Interviewer: The target is a zinc-ribbon domain-containing protein from Slackia.

Target sequence: MCPRFRFGSKRPDVARQLDPELNGGLRAEDLHAHAGAMVWWRGPCDHVWREKASMRSTRVDDSCPYCKNRKLLRGFIDLATTHPDIAAMWYPRMNKRLKPTGVQAVSRKLAWWRGACGHVYRMTVRDRVRAKPGYCPYCSGRKRPERPTRLD

Starting minibinder: MRVRVEMKRIRDPGGEERLLVNVILISDDGVQMKRIEFTAASIRALLRQLRAYVRKLREFLRERGGELSEEEKEIIRLFIEALEEFIREHEGEQ

The two are predicted to dock like this:
């Protein structure tokens, strides 16, 4: 493929938005910028969407469709709205500016949680949503603490 | 645009079988936008989550509808319609 038609060459500014896990390892350097193929994109907001490579390459902004409509995110598809019980497990002291109102249930962002057991642990939002509410990696024996997981 | 609701069984990190529901907005050209995953141990628990979400969507339209375009409101109505159809289809299951 001619280098000028590679997505990674034509739009290096947004090439990282092509999600390799969701696209079977497809790289921006191997994707034709004018391809009609529907592929998965992940924005800086960690939202995912599917869009033709040709449409993505011509669209100027780097934002995802959900961030373009932030009013639709909050109160509609954010974790606090869709999964209030999961959002209640959010541990704000360790999550800095990241809030349950700013993520979707399918987000692969690592977040800090506090279970009823009192442990503070790190899981992706998606894994937390898929796990039973009482699941804790320390109580299950899957992880050993490398540092204190209970805070005063 | 249309909304599709899909259900399957998964195993969670603890090895337990759970139900997973995907709620997917699909554009006229087939682009899948906005995906929500709900999980539960049983269909009854799943339907409770979905009913609660539908109530929140109706509240969102009532309280914030004036801030939305007609297209944005239609998207939310499509979510409500698809979810209510799924709930009706599965009422009475265990």
């Amino acid at each position: 493929m001619c280098p000028r038609f590679r997505f990674g060459s034509k739009r290096p500014d947004v090439a990282r938005q092509l999600d390799p896990e969701l696209n079977g390892g497809l790289r921006a350097e191997d994707l034709h910028a004018h391809a009609g193929a529907m592929v998965w994109w992940r924005g800086p907001c960690d939202h995912v969407w599917r869009e033709k490579a040709s449409m993505r390459s011509t669209r100027v902004d780097d934002s995802c469709p959900y961030c373009k409509n932030r009013k639709l995110l909050r109160g509609f598809i954010d974790l606090a709205t869709t999964h209030p019980d999961i959002a209640a497990m959010w541990y704000p002291r360790m999550n800095k500016r990241l809030k349950p109102t700013g993520v979707q249930a399918v987000s692969r962002k690592l977040a800090w949680w506090r279970g009823a057991c009192g442990h503070v642990y790190r899981m992706t939002v998606r894994d937390r949503v898929r796990a039973k509410p009482g699941y804790c990696p320390y109580c299950s024996g899957r992880k050993r603490p490398e540092r204190p997981t209970r805070l005063d | 645009m249309r909304v599709r609701v899909e259900m399957k069984r998964i195993r969670d990190p603890g090895g337990e079988e759970r139900l997973l529901v995907n709620v997917i907005l699909i554009s006229d050209d087939g682009v899948q936008m906005k995906r929500i995953e709900f999980t539960a141990a049983s269909i009854r628990a799943l339907l409770r989550q979905l009913r609660a979400y539908v109530r929140k969507l109706r509240e969102f339209l009532r309280e914030r509808g004036g801030e939305l375009s007609e297209e944005e409101k239609e998207i939310i109505r499509l979510f409500i319609e698809a979810l209510e159809e799924f709930i009706r289809e599965h009422e009475g299951e265990q």

Designer: All structures here, and all judgments of whether a change helps binding, are computed rather than measured.

Interviewer: Can Y53I, in the binder's first helix, be regarded as beneficial?

Designer: No, it is predicted to be detrimental. The tyrosine hydrogen-bonds to the backbone of target F76 and rests against T81 and T82. Isoleucine is shorter and has no hydroxyl, which may explain the setback, but this candidate cannot be placed reliably on the target.

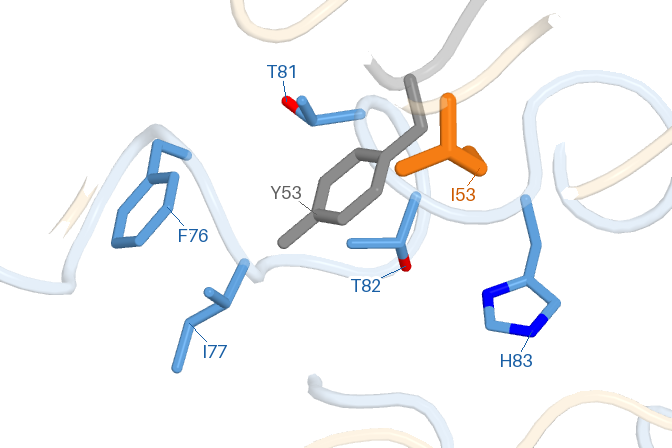
Close-up of Y53I near target F76, T81 and T82, with the old side chain gray, the new one orange and target residues blue. The close-ups each come from a single predicted structure, whose polar contacts are dashed; only those that persist from model to model count as bonds in the text.

Interviewer: Would ordering I36Y, in the third strand, give me a better binder?

Designer: No, a far worse one by prediction. The isoleucine fits against target I77 and T82, and a bulky ring may overcrowd that spot. Again the modelled placement is too uncertain to tell, and the starting design remains the baseline.

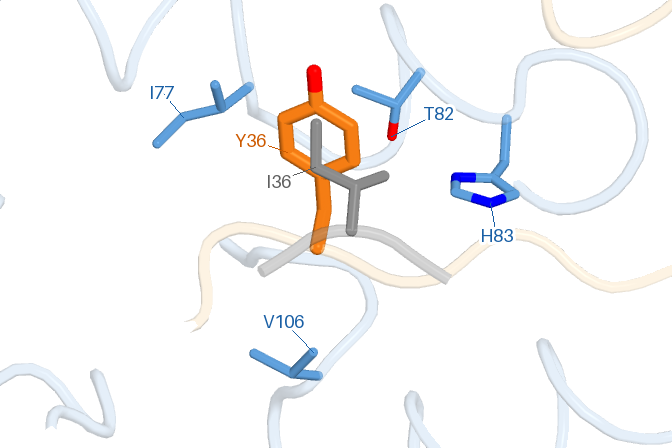
Close-up of I36Y near target I77, T82 and H83.

Interviewer: Does K34P, in the same strand, undermine what the baseline does well?

Designer: No, it builds on it in the predictions and becomes the new baseline. The lysine lies against target I77, whereas the proline meets W40. Proline rings often sit well on aromatic faces, which could be the benefit, although several contacts elsewhere also shift.

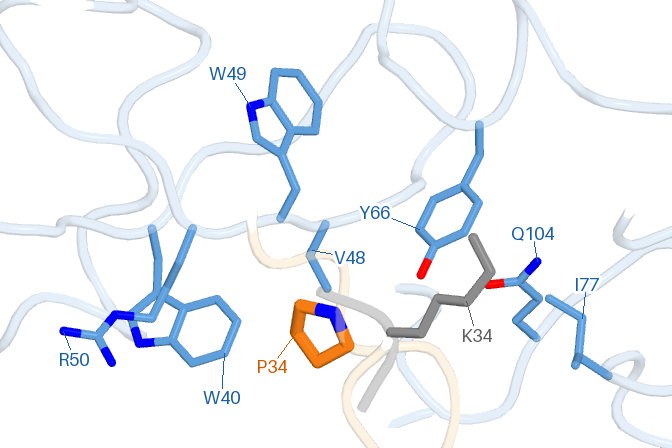
Close-up of K34P near target W40 and I77.

Interviewer: Is the neighboring change R35F better, worse or the same?

Designer: Better, as modelled, so it is carried forward. The arginine touches target Y66 and L73 and hydrogen-bonds to Q104. Phenylalanine gives up that bond, keeps the packing and adds I77. This largely nonpolar patch seems to prefer a hydrophobic side chain to a charged one.

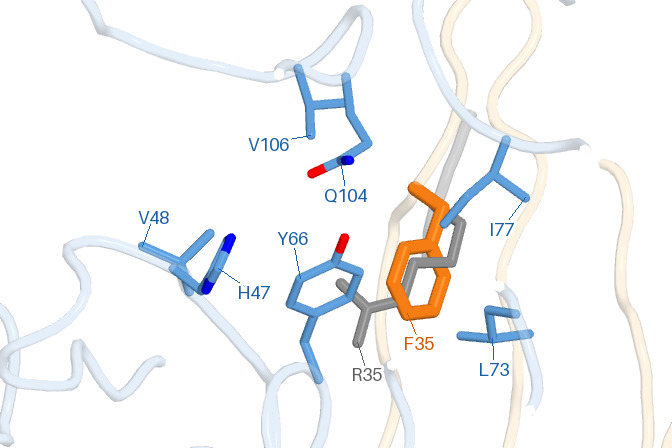
Close-up of R35F near target Y66, L73, I77 and Q104.

Interviewer: Does E71D, in the second helix, make the binder less effective?

Designer: No, it is expected to be about equally effective. Glutamate leans on target L72, and the shorter aspartate only grazes it, so that contact appears to matter little. The baseline keeps E71.

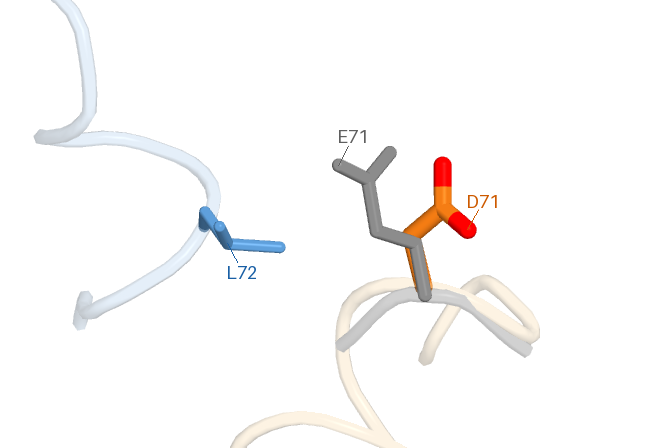
Close-up of E71D beside target L72.

Interviewer: Is E16P, in the second strand, beneficial for engaging the target?

Designer: No, it is computed to be inconsequential and is not kept. The glutamate lies along target K132 and forms a salt bridge with it, while proline hardly reaches it. Binder I10 and D12 lose packing as E37 and Y53 gain some, so these shifts may cancel.

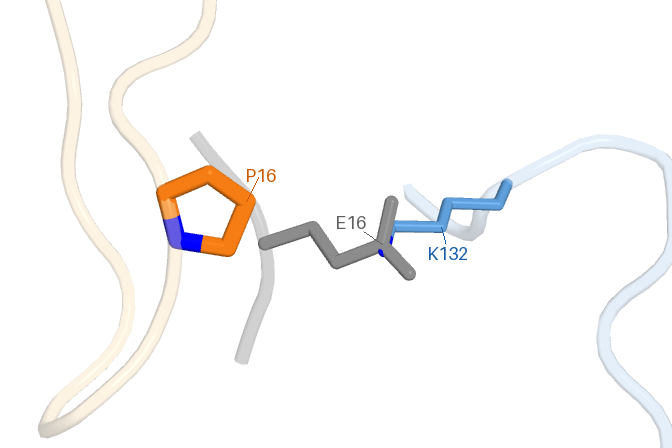
Close-up of E16P beside target K132.

Interviewer: Would E16Y give me a better binder than I have now?

Designer: No, a roughly equivalent one in the predictions, so E16 stays. Tyrosine preserves the packing against target K132 without the salt bridge. Together with the proline result, this suggests the charge pair adds little, as is common where water competes for the charges.

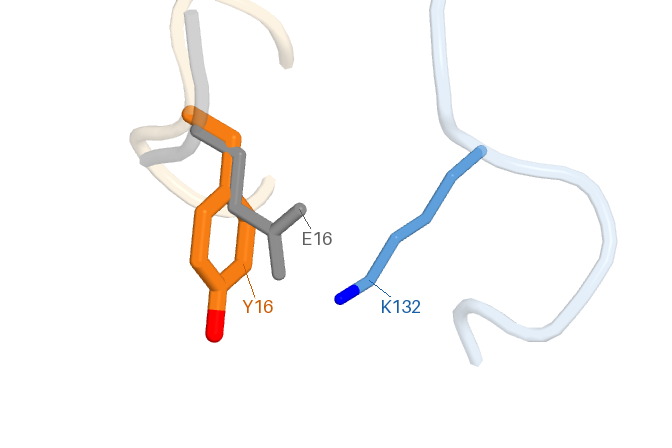
Close-up of E16Y beside target K132.

Interviewer: Do Q32N and F38L together, both in the third strand, undermine the baseline?

Designer: Yes, predicted binding falls sharply. Asparagine retains the contact with target M38 and the backbone pairing with R50, but loses glutamine's additional hydrogen bond to R50. Leucine still touches target H83 but, unlike phenylalanine, misses T82. Binder P13 also loses much of its packing. Both side chains may be too small, though their effects cannot be separated.

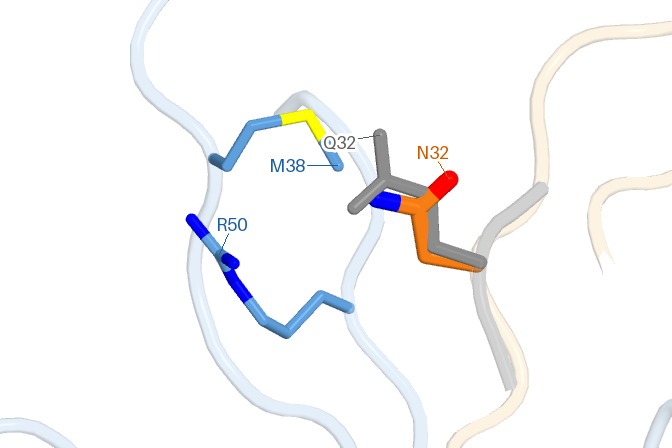
Close-up of Q32N near target M38 and R50.

Interviewer: Is V31N with Q32L, along that strand, better, worse or the same?

Designer: Worse, by computation. Valine nestles against target W49, E51 and P65, while the polar asparagine finds no lasting partner. Leucine at 32 touches target P65, giving up M38 and the hydrogen bonds to R50. Either loss could be responsible.

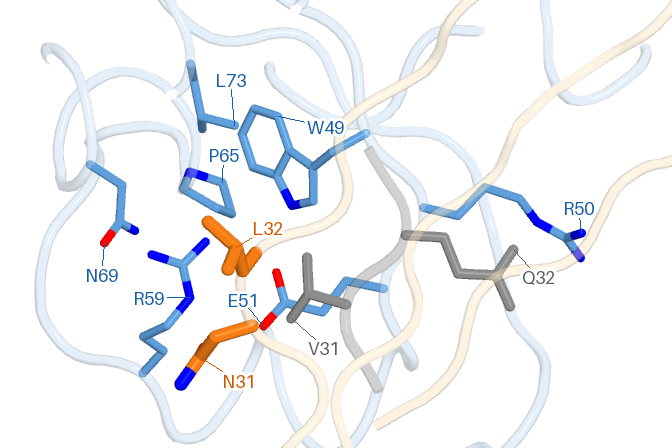
Close-up of V31N and Q32L near target W49, R50, E51 and P65.

Interviewer: Does R18K, in the second strand, render the binder less effective?

Designer: No, it is predicted to be about as effective, and R18 stays. Lysine keeps the hydrogen bond to the backbone of target R130. Arginine's packing on target A131 and K132 disappears, as do binder D12's contacts with them, so those appear dispensable.

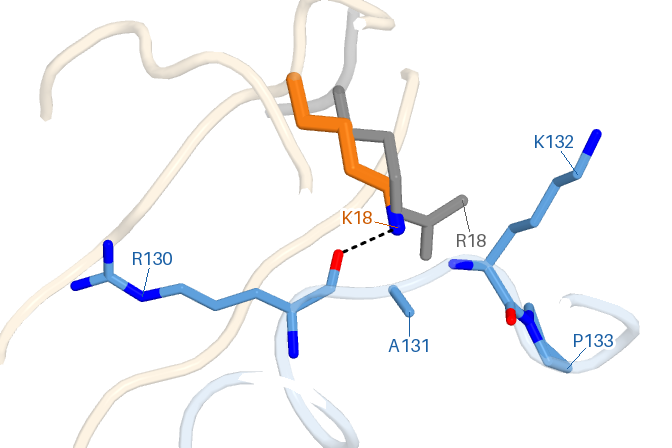
Close-up of R18K near target R130, A131 and K132.

Interviewer: Can F35M in the third strand, with I76V in the second helix, be regarded as beneficial?

Designer: Yes, the pair is predicted to help and becomes the baseline. Methionine holds on to target Y66 and L73 but lets go of I77, and valine touches target F76 just as isoleucine does. Binder E37 also gains a salt bridge with target R126. Slimmer hydrophobic side chains may let the binder settle differently, but neither change can be credited alone.

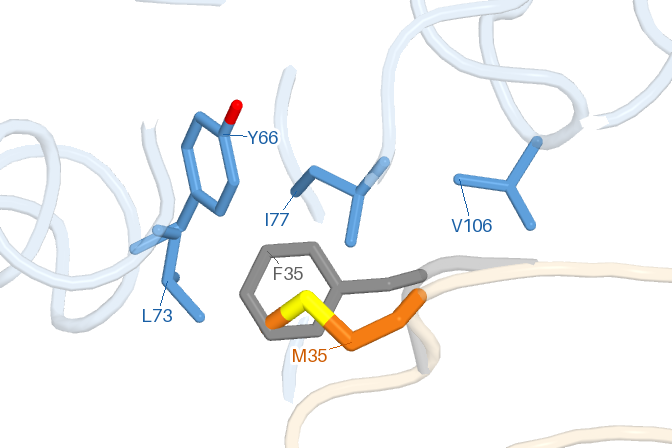
Close-up of F35M near target Y66, L73 and I77.

Interviewer: Would ordering M33E with F38L, both in the third strand, give me a better binder?

Designer: No, the expectation is a much worse one. Methionine covers target P65 and Y66, whereas glutamate keeps only P65 and brings a charge to a nonpolar surface. Leucine again loses target T82, and binder E37's bridge to target R126 breaks. Both candidates containing F38L fare badly, which casts suspicion on it, but it never appears alone.

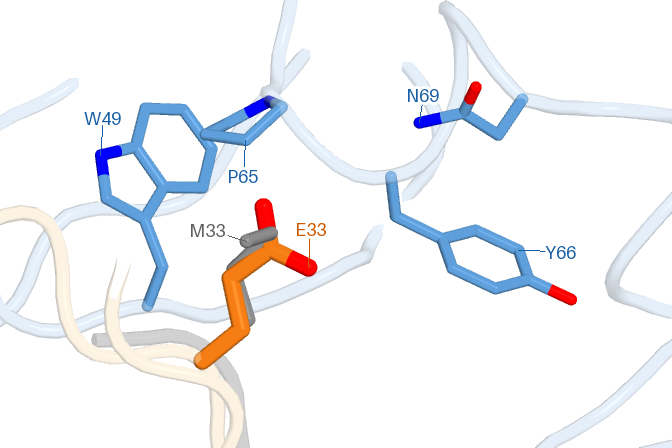
Close-up of M33E near target P65 and Y66.

Interviewer: Does combining P13K, in the loop after the first strand, with E37A in the third strand undermine the baseline?

Designer: Yes, it weakens modelled binding. Proline sits against target M123, D127, R130 and A131. Lysine keeps only D127 of these, forming a salt bridge with it, and adds Y135 and a backbone hydrogen bond to R142. Alanine preserves the backbone bond to target H83 but loses glutamate's packing on V106 and its bridges to R126 and R130. The new contacts apparently fail to cover the combined losses.

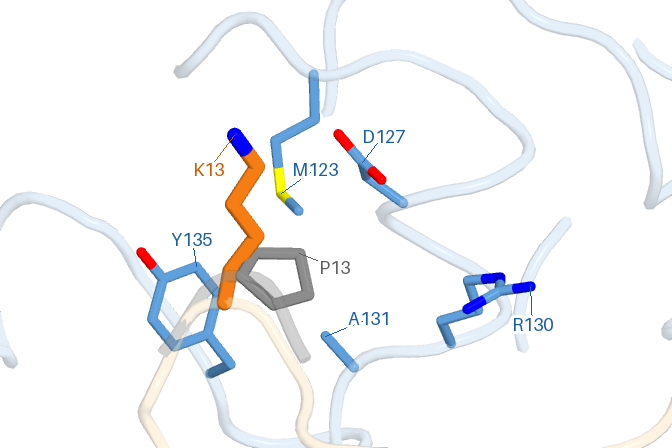
Close-up of P13K near target M123, D127, R130, A131 and Y135.

Interviewer: Is L25F, in the second strand, better, worse or the same?

Designer: About the same in the predictions, so the baseline stands. Leucine touches target L73, and phenylalanine also reaches N69, while binder F79 picks up L73. There seems to be room for a ring, but extra contact does not automatically bring a gain.

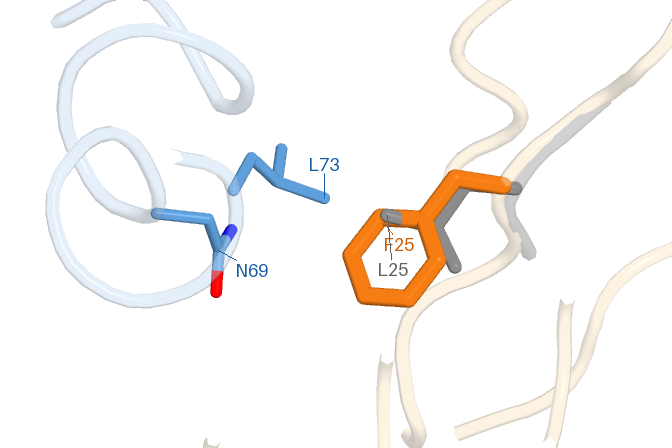
Close-up of L25F near target N69 and L73.

Interviewer: Does E37Q make the binder less effective?

Designer: Yes, far less effective, as computed. Glutamine is nearly the same shape as glutamate but is neutral, so it cannot form salt bridges with target R126 and R130. It also leaves H83 and V106, turning up against target H47 and Y66 with a hydrogen bond to the backbone of V48. That relocation suggests the negative charge helps position the binder, and it fits the setback of the candidate containing E37A.

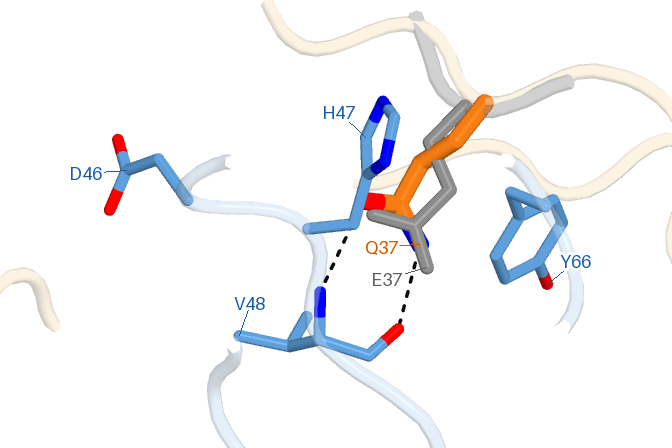
Close-up of E37Q near target H47, V48 and Y66, with the old binder laid onto the new pose.

Interviewer: Which design comes out best overall?

Designer: The one carrying K34P, R35M (by way of phenylalanine) and I76V. It is predicted to bind far better than the start, with a confidently modelled interface.

Final sequence: MRVRVEMKRIRDPGGEERLLVNVILISDDGVQMPMIEFTAASIRALLRQLRAYVRKLREFLRERGGELSEEEKEIVRLFIEALEEFIREHEGEQ

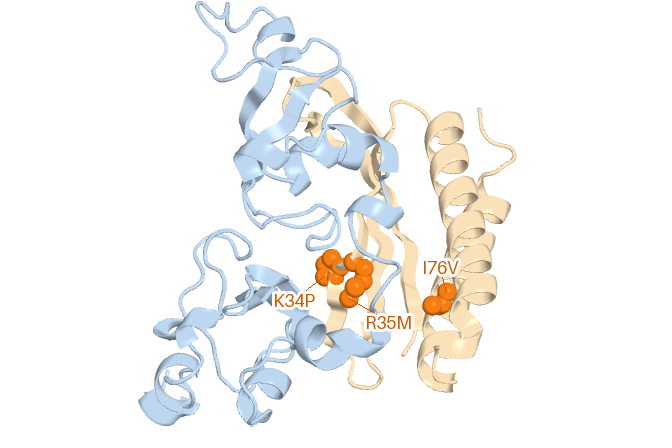
The whole final complex, with the target pale blue, the binder pale orange and side chains that differ from the start as orange spheres.

Interviewer: What does this target want from a binder?

Designer: The predictions favor a closely fitted third strand. That means an acidic residue at 37 facing target R126 and R130, proline at 34 against W40, a hydrophobic residue at 35 over Y66 and L73, and isoleucine rather than tyrosine at 36 beside T82. On the first helix, they favor keeping Y53 bonded to the backbone of target F76, whose ring is met by the binder's nonpolar L57, F60, I75, V76 and F79.

With evidence only from paired changes, they also favor nonpolar side chains at binder positions 13, 31 and 33, glutamine at 32 for target R50, and phenylalanine at 38. Binder positions 16, 18, 25 and 71 tolerate the changes tried, without gain. The things to avoid are neutralizing E37, putting a bulky ring at 36, shortening Y53 and, more tentatively, shrinking F38 or making the strand's nonpolar contacts polar.